The target is a DUF4440 domain-containing protein from Acidobacteriaceae.

Target sequence: MRLLRLLSLPLALYLLVLPLRAQTASSHEDAAIIAVLQKSAADWNRGDLDSFATSYKNSPDILFIGRTVRRGYAQMLEAYRTGYSTREKMGTLTFSNLEVQPLDEHFATATGHFHLERSAAVGNANGYFMVVMEKTPAGWKIVRDDSTSTDAAPSK

Starting binder sequence: MKFSKETLYKLLLEQRVRAIKKMAKNEKELKRGIKELRENFKDLFSKEQLDAAVEEIEKYFKEKNE

Folding the sequences together gives this model.
Amino acid sequence: MRLLRLLSLPLALYLLVLPLRAQTASSHEDAAIIAVLQKSAADWNRGDLDSFATSYKNSPDILFIGRTVRRGYAQMLEAYRTGYSTREKMGTLTFSNLEVQPLDEHFATATGHFHLERSAAVGNANGYFMVVMEKTPAGWKIVRDDSTSTDAAPSK
Amino acid sequence: MKFSKETLYKLLLEQRVRAIKKMAKNEKELKRGIKELRENFKDLFSKEQLDAAVEEIEKYFKEKNE
């Protein structure tokens, strides 16, 4: 009985000590990251794939993991252009359950759920994602993207 | 960057495992999710790391269906 109390007390003490400055900075950066992702959905919903793609860092070093792996901005953009060549295929994009976790001053992760509302002929899609965000002079940008989908990937 | 590239890839793998557990509703979807995990992460992780991730998914799906 006494041993469990001793083990509990040190943990509770650590949980009560949170730096106020870190919390304030985190919430400001969280909102900025969420705004980047929500703007990308708005761009998508206008059919503006090029503006949507500016949410990603324009770098040969980004990694986009969808149904296949794309390395670099050019391959990622080509994957989007090929897979979403029409407004019907793009559908209406909605994000939900967006959660941001700061990693350090320059990096964070964001996780969430996406929904594509599309015609019955194309079918809806849903999935979960994690993006690694990097803070750049131009704002927060996606540098790693791992996404799943309820759609069955074509075998080819 | 303060976090290593390996730490970032570990986070991505853990999220992919969580996503498969949430989304796979039947054996066909489970097999598809596992195949995609192995193919897409093979250059980032060892076979042992991928095998452990797959084992976690398979245990979860088995227990969920019991």
């Amino acid at each position: 009985m006494r041993l469990l109390r001793l083990l509990s007390l040190p943990l509770a003490l650590y949980l009560l000590v949170l730096p106020l400055r870190a919390q304030t900075a985190s919430s400001h950066e969280d909102a900025a990251i969420i705004a980047v992702l929500q703007k990308s959905a708005a761009d998508w919903n206008r059919g503006d794939l090029d503006s949507f793609a500016t949410s990603y860092k324009n770098s040969p070093d980004i990694l986009f993991i969808g149904r296949t792996v794309r390395r670099g901005y050019a391959q990622m953009l080509e994957a989007y252009r090929t897979g979403y060549s029409t407004r019907e295929k793009m559908g209406t994009l909605t994000f939900s359950n967006l959660e941001v976790q700061p990693l350090d001053e320059h990096f964070a992760t964001a996780t969430g759920h996406f929904h594509l509302e599309r015609s019955a002929a194309v079918g809806n899609a849903n999935g979960y994602f994690m993006v690694v965000m990097e803070k750049t002079p131009a704002g927060w940008k996606i540098v790693r993207d791992d996404s799943t989908s309820t759609d069955a990937a074509p075998s080819k | 960057m303060k976090f290593s590239k390996e730490t970032l890839y570990k986070l991505l793998l853990e999220q992919r495992v969580r996503a498969i557990k949430k989304m796979a509703k039947n054996e066909k979807e489970l097999k598809r999710g596992i195949k995609e995990l192995r193919e897409n992460f093979k250059d980032l992780f060892s076979k042992e790391q991928l095998d452990a991730a797959v084992e976690e998914i398979e245990k979860y799906f088995k227990e969920k269906n019991e």

All structures and outcomes described here are computed predictions, not measurements.

What does Q15S do in the binder's first helix? Predicted affinity falls sharply, so the starting design remains the current lead. Serine still touches target Met130, as glutamine does, but binder Leu8, Ala19 and Met23 lose contact with target Val132, Thr148 and Gly127, respectively. The longer glutamine may help seat the whole helix.

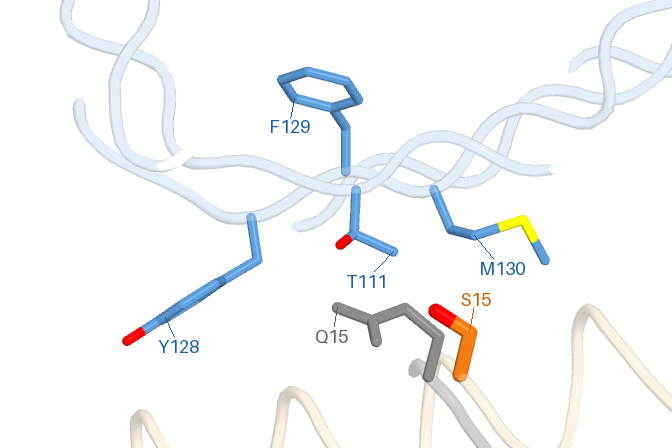
Q15S is shown near target Tyr128 and Met130, with the old side chain gray, the new one orange and target residues blue. Here and below, any dashes link polar atoms that lie close in one sampled model; the discussion ignores those that don't recur across predictions.

How does F3Y/Q15V fare, with one edit in the opening loop and one in the first helix? Predicted affinity is much lower. In the current lead, Phe3 rests against target Leu103 and Asp104, and Gln15 against target Met130. This candidate cannot be placed reliably on the target, so contacts do not show what either edit contributes.

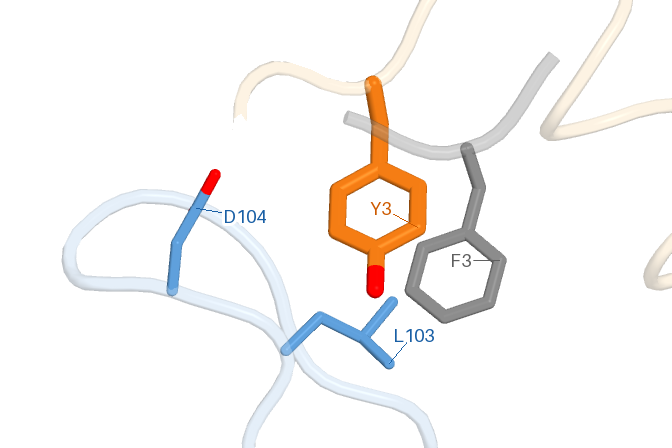
F3Y is shown beside target Leu103 and Asp104.

What happens with M23V/R32A, an edit in each helix? Predicted affinity falls steeply, and no dependable bound structure emerges. Binder Met23 normally lies across target Gly127, Tyr128 and Thr148 through Thr150, while binder Arg32 hydrogen-bonds to the backbone of target Ser149. Valine has less reach and alanine's side chain cannot make that bond, so either could be costly.

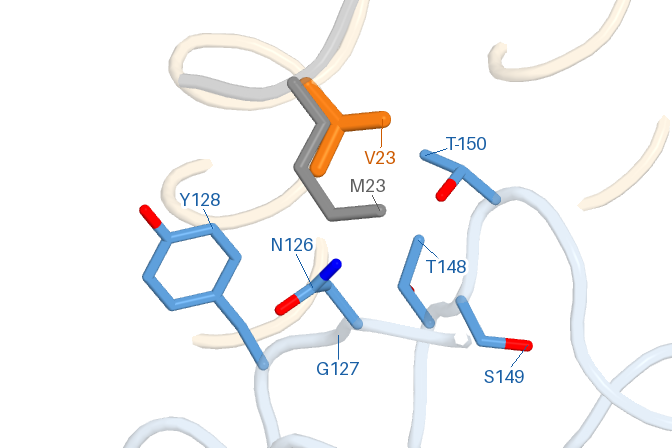
M23V is shown among target Gly127, Tyr128, Thr148 and Thr150.

What about F3Y alone? Predicted affinity is far lower, and the binder's placement is uncertain. The only addition is a hydroxyl on the ring that meets target Leu103 and Asp104. Perhaps there is no room for it, or burying a polar group there costs too much.

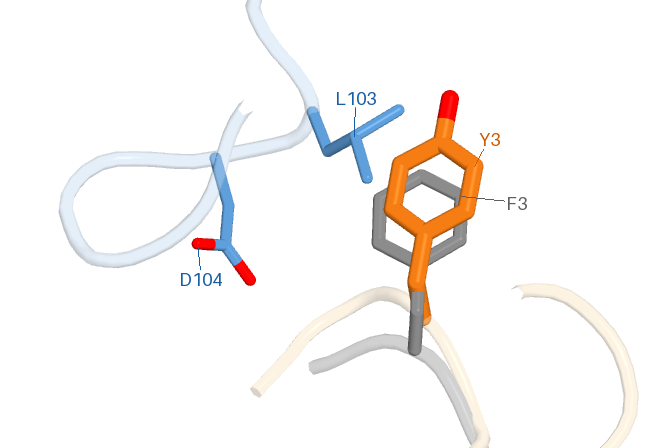
F3Y appears next to target Leu103 and Asp104.

What comes of shortening two neighbors in the first helix with K22S/M23A? Predicted affinity falls a long way, leaving no clear binding arrangement. Both original side chains lean on target Tyr128. Serine and alanine probably leave its ring less covered, though their effects cannot be separated.

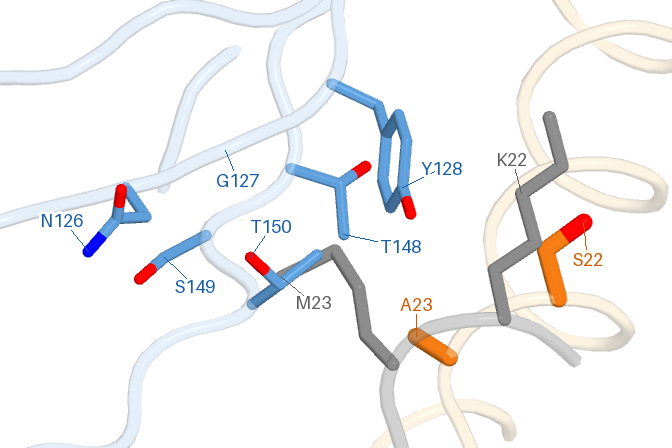
K22S/M23A is shown with target Tyr128 and Thr148 through Thr150.

How does the second helix respond to R32A/N40D? Predicted affinity is much lower, with no trustworthy model of the complex. Binder Asn40 sits against target Ile65, Thr68 and Val69 and hydrogen-bonds to the backbone of Gly66. Aspartate lacks its amide hydrogen-bond donor and alanine lacks arginine's, so this helix may lose its holds on the target backbone.

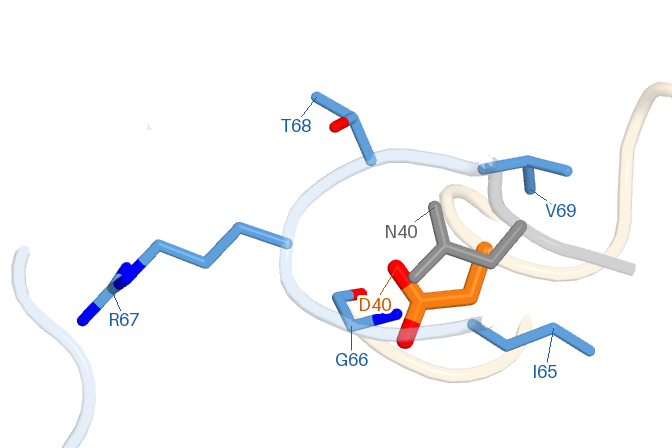
N40D is shown beside target Ile65 through Val69.

What does M23L do in the first helix? Predicted affinity rises, and this candidate becomes the current lead. Leucine keeps contact with target Tyr128, Thr148 and Ser149 while giving up Gly127 and Thr150. Elsewhere, binder Arg16 gains a hydrogen bond to target Thr148, and binder Phe41 loses contact with target Asp146. Leucine suits a helix and is less flexible than methionine, so it may cover this patch more steadily.

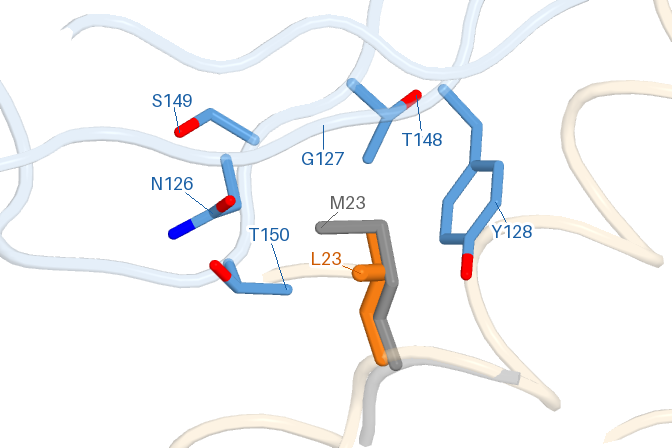
M23L is shown with target Tyr128, Thr148 and Ser149.

With Leu23 carried forward, how does K5S/Q15S fare in the same helix? Predicted affinity falls sharply. Binder Ser5 removes a positive charge near target Arg144 but only grazes that residue, and binder Ser15 still meets target Met130. Binder Arg16 and Asn40 lose hydrogen bonds to the target backbone at Gly66 and Arg67. Q15S is the likelier cause, given its earlier result alone.

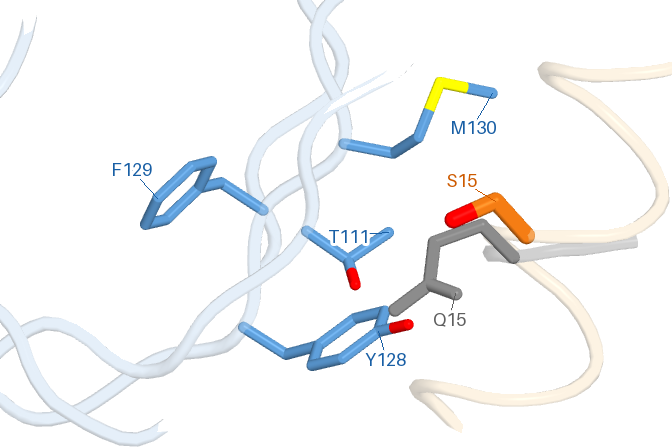
Q15S appears near target Thr111, Tyr128 and Met130.

What follows from L12D/F41L, which edits both helices? Predicted affinity is far lower, and the binder finds no reliable position. In the current lead, Leu12 lies against target Met130, Arg144 and Asp146, and Phe41 against target Ile65. Aspartate would bring a negative charge beside nonpolar Met130 and acidic Asp146, a plausible penalty, though losing the aromatic ring may also matter.

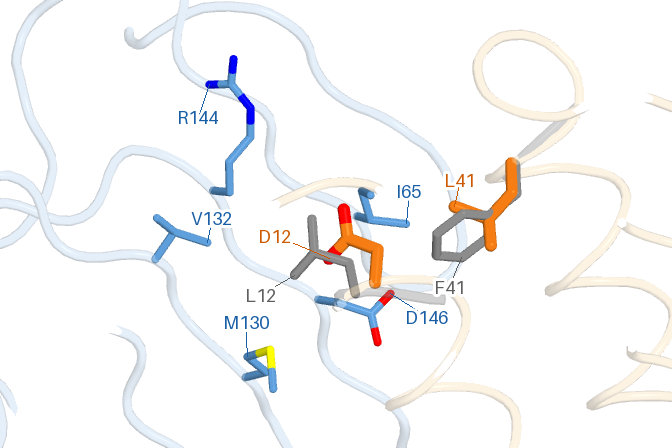
L12D/F41L is laid onto the earlier design's pose near target Ile65, Met130, Arg144 and Asp146.

What if the side chains shrink but stay nonpolar, as in L12V/L44V? Predicted affinity falls steeply, without a dependable complex to inspect. Binder Leu44, in the second helix, only brushes target Leu63 and Ile65. Trimming it along with Leu12 may loosen the packing, and valine is less favorable in helices, but neither edit is isolated.

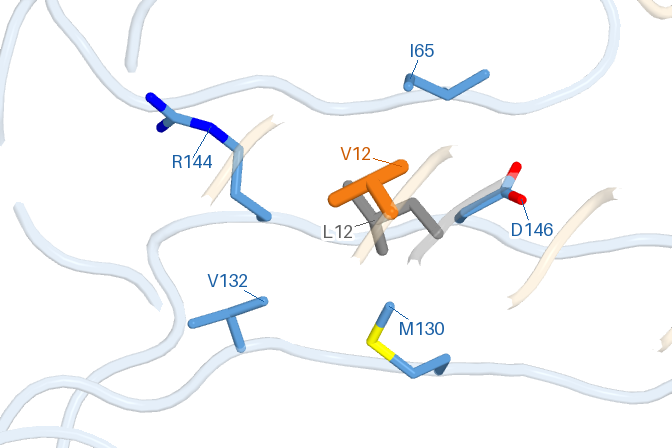
L12V is shown with target Met130, Arg144 and Asp146.

How does F41W/L44I play out in the second helix? Predicted affinity is lower, so the M23L design remains the current lead. Tryptophan touches target Ile65, as phenylalanine does, while binder Ile44 has no consistent target contact. Binder Asn40 loses its bond to the backbone of target Arg67, and binder Arg32 comes close to that residue's like charge. The edits may shift the helix without adding useful packing.

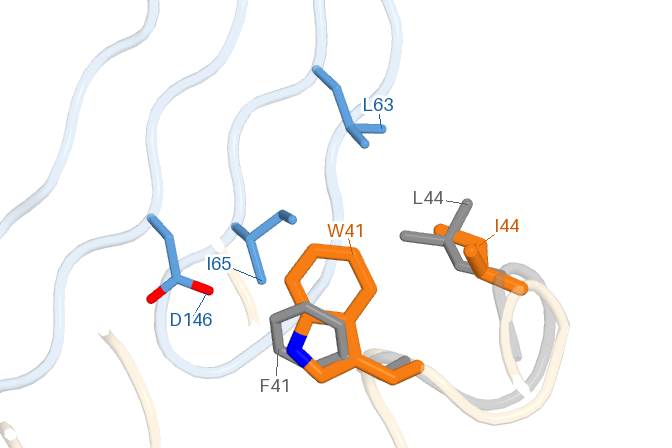
F41W/L44I is shown near target Leu63, Ile65 and Asp146.

What does enlarging a first-helix residue with A19L do? Predicted affinity is much lower, and the bound arrangement becomes uncertain. Binder Ala19 sits against target Thr148 with just a methyl group. Leucine is probably too bulky for such a close approach.

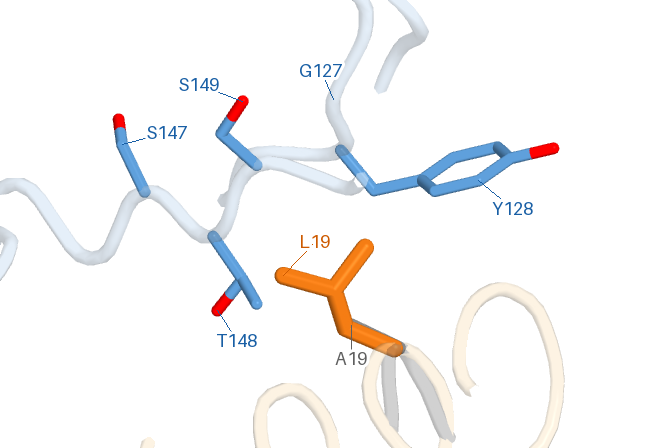
A19L is laid onto the earlier design's pose beside target Tyr128 and Thr148.

What happens with N40D by itself? Predicted affinity falls sharply, and the candidate cannot be placed with confidence. In the current lead, Asn40 touches target Ile65, Thr68 and Val69 and hydrogen-bonds to the backbone at Gly66 and Arg67. This particular design seems to depend on those bonds, which aspartate may be unable to reproduce.

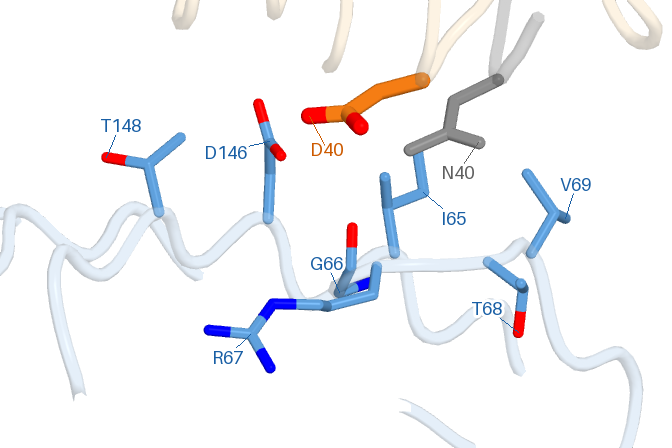
N40D appears with target Ile65 through Val69 and Asp146.

How does K5S/Y9D fare near the start of the first helix? Predicted affinity is higher, and both edits join M23L in the current lead. Previously, binder Lys5 held a positive charge near target Arg144, and binder Tyr9 rested against that arginine. Now Ser5 hydrogen-bonds to target Asp61, Arg71 and Arg144, while Asp9 forms salt bridges with both arginines. Better charge matching is a likely explanation, with the credit going to the pair. Binder Leu8 also trades target Val132 for Phe107, Val143 and Arg144.

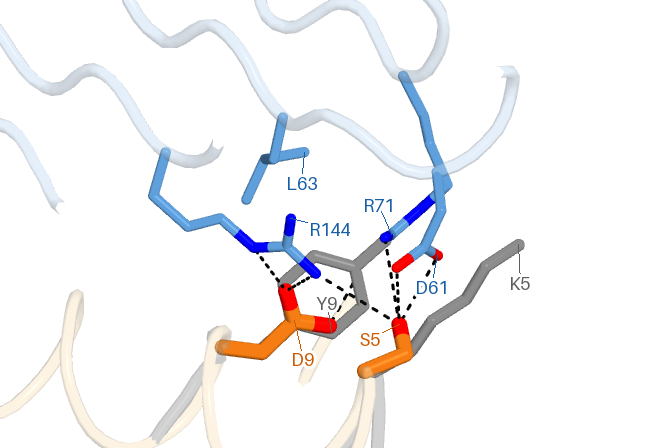
K5S/Y9D is shown near target Asp61, Arg71 and Arg144, with the old binder laid onto the new pose.

On this background, what does L12V/N40D do? Predicted affinity rises, and both edits are kept. Binder Val12 retains target Arg144 and Asp146, exchanging leucine's contacts with Ile65 and Asp145 for Met130. Binder Asp40 still touches target Ile65 but sits near the like charge of Asp146, so the contacts do not fully explain the gain. Both edits appeared in earlier candidates with far lower predicted affinity. By now, however, binder Asn40 has already lost its bonds to the target backbone, so replacing it may cost less.

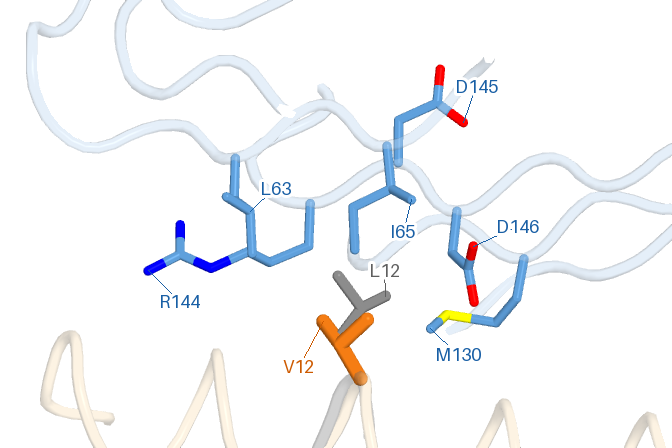
L12V is shown among target Ile65, Met130, Arg144 and Asp146.

What results from R16T/F41L, with a smaller residue in each helix? Predicted affinity falls steeply, and the current lead stands. Binder Arg16 forms a salt bridge with target Asp146 and touches Thr148, whereas threonine offers only a hydrogen bond to Asp146. Binder Leu41 keeps the contact with target Ile65, but neighboring Asp40 loses it. The missing salt bridge is a plausible cause, although F41L may contribute.

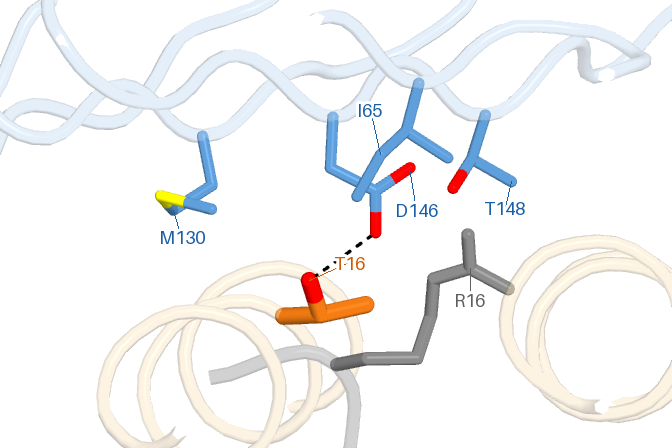
R16T is shown beside target Asp146 and Thr148.

The best design overall carries K5S/Y9D/L12V/M23L/N40D. Its predicted affinity is far higher than the starting binder's, and its interface is modelled with confidence.

Final binder sequence: MKFSSETLDKLVLEQRVRAIKKLAKNEKELKRGIKELREDFKDLFSKEQLDAAVEEIEKYFKEKNE

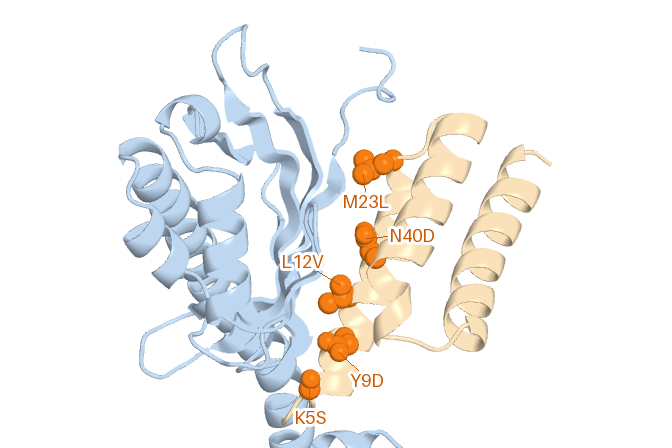
The whole final complex shows the target in pale blue and the binder in pale orange, with side chains that differ from the start as orange spheres.

Against this target, the predictions favor a first helix that matches the charges on the target's strands. That means a small polar Ser5 and an acidic Asp9 facing target Arg144 and Arg71, and a long, positive Arg16 reaching target Asp146. Between them, the binder does best with a nonpolar residue at position 12 and with Gln15, both against target Met130. A small Ala19 and a hydrophobic Leu23 meet target Tyr128, while the opening loop's Phe3 lies on target Leu103 and Phe107. The second helix contributes Arg32 to bond with the target backbone, and nonpolar Phe41 and Leu44 to cover target Ile65 and Leu63.

In the binder, the predictions disfavor tyrosine at position 3, serine at 15 and leucine's bulk at 19. On the weaker evidence of paired edits, they also disfavor a negative charge at 12 and short side chains at 16, 23 or 32. Val12 and Asp40 are favored only as a pair with Ser5 and Asp9 already present, so each is best judged in the design that will carry it.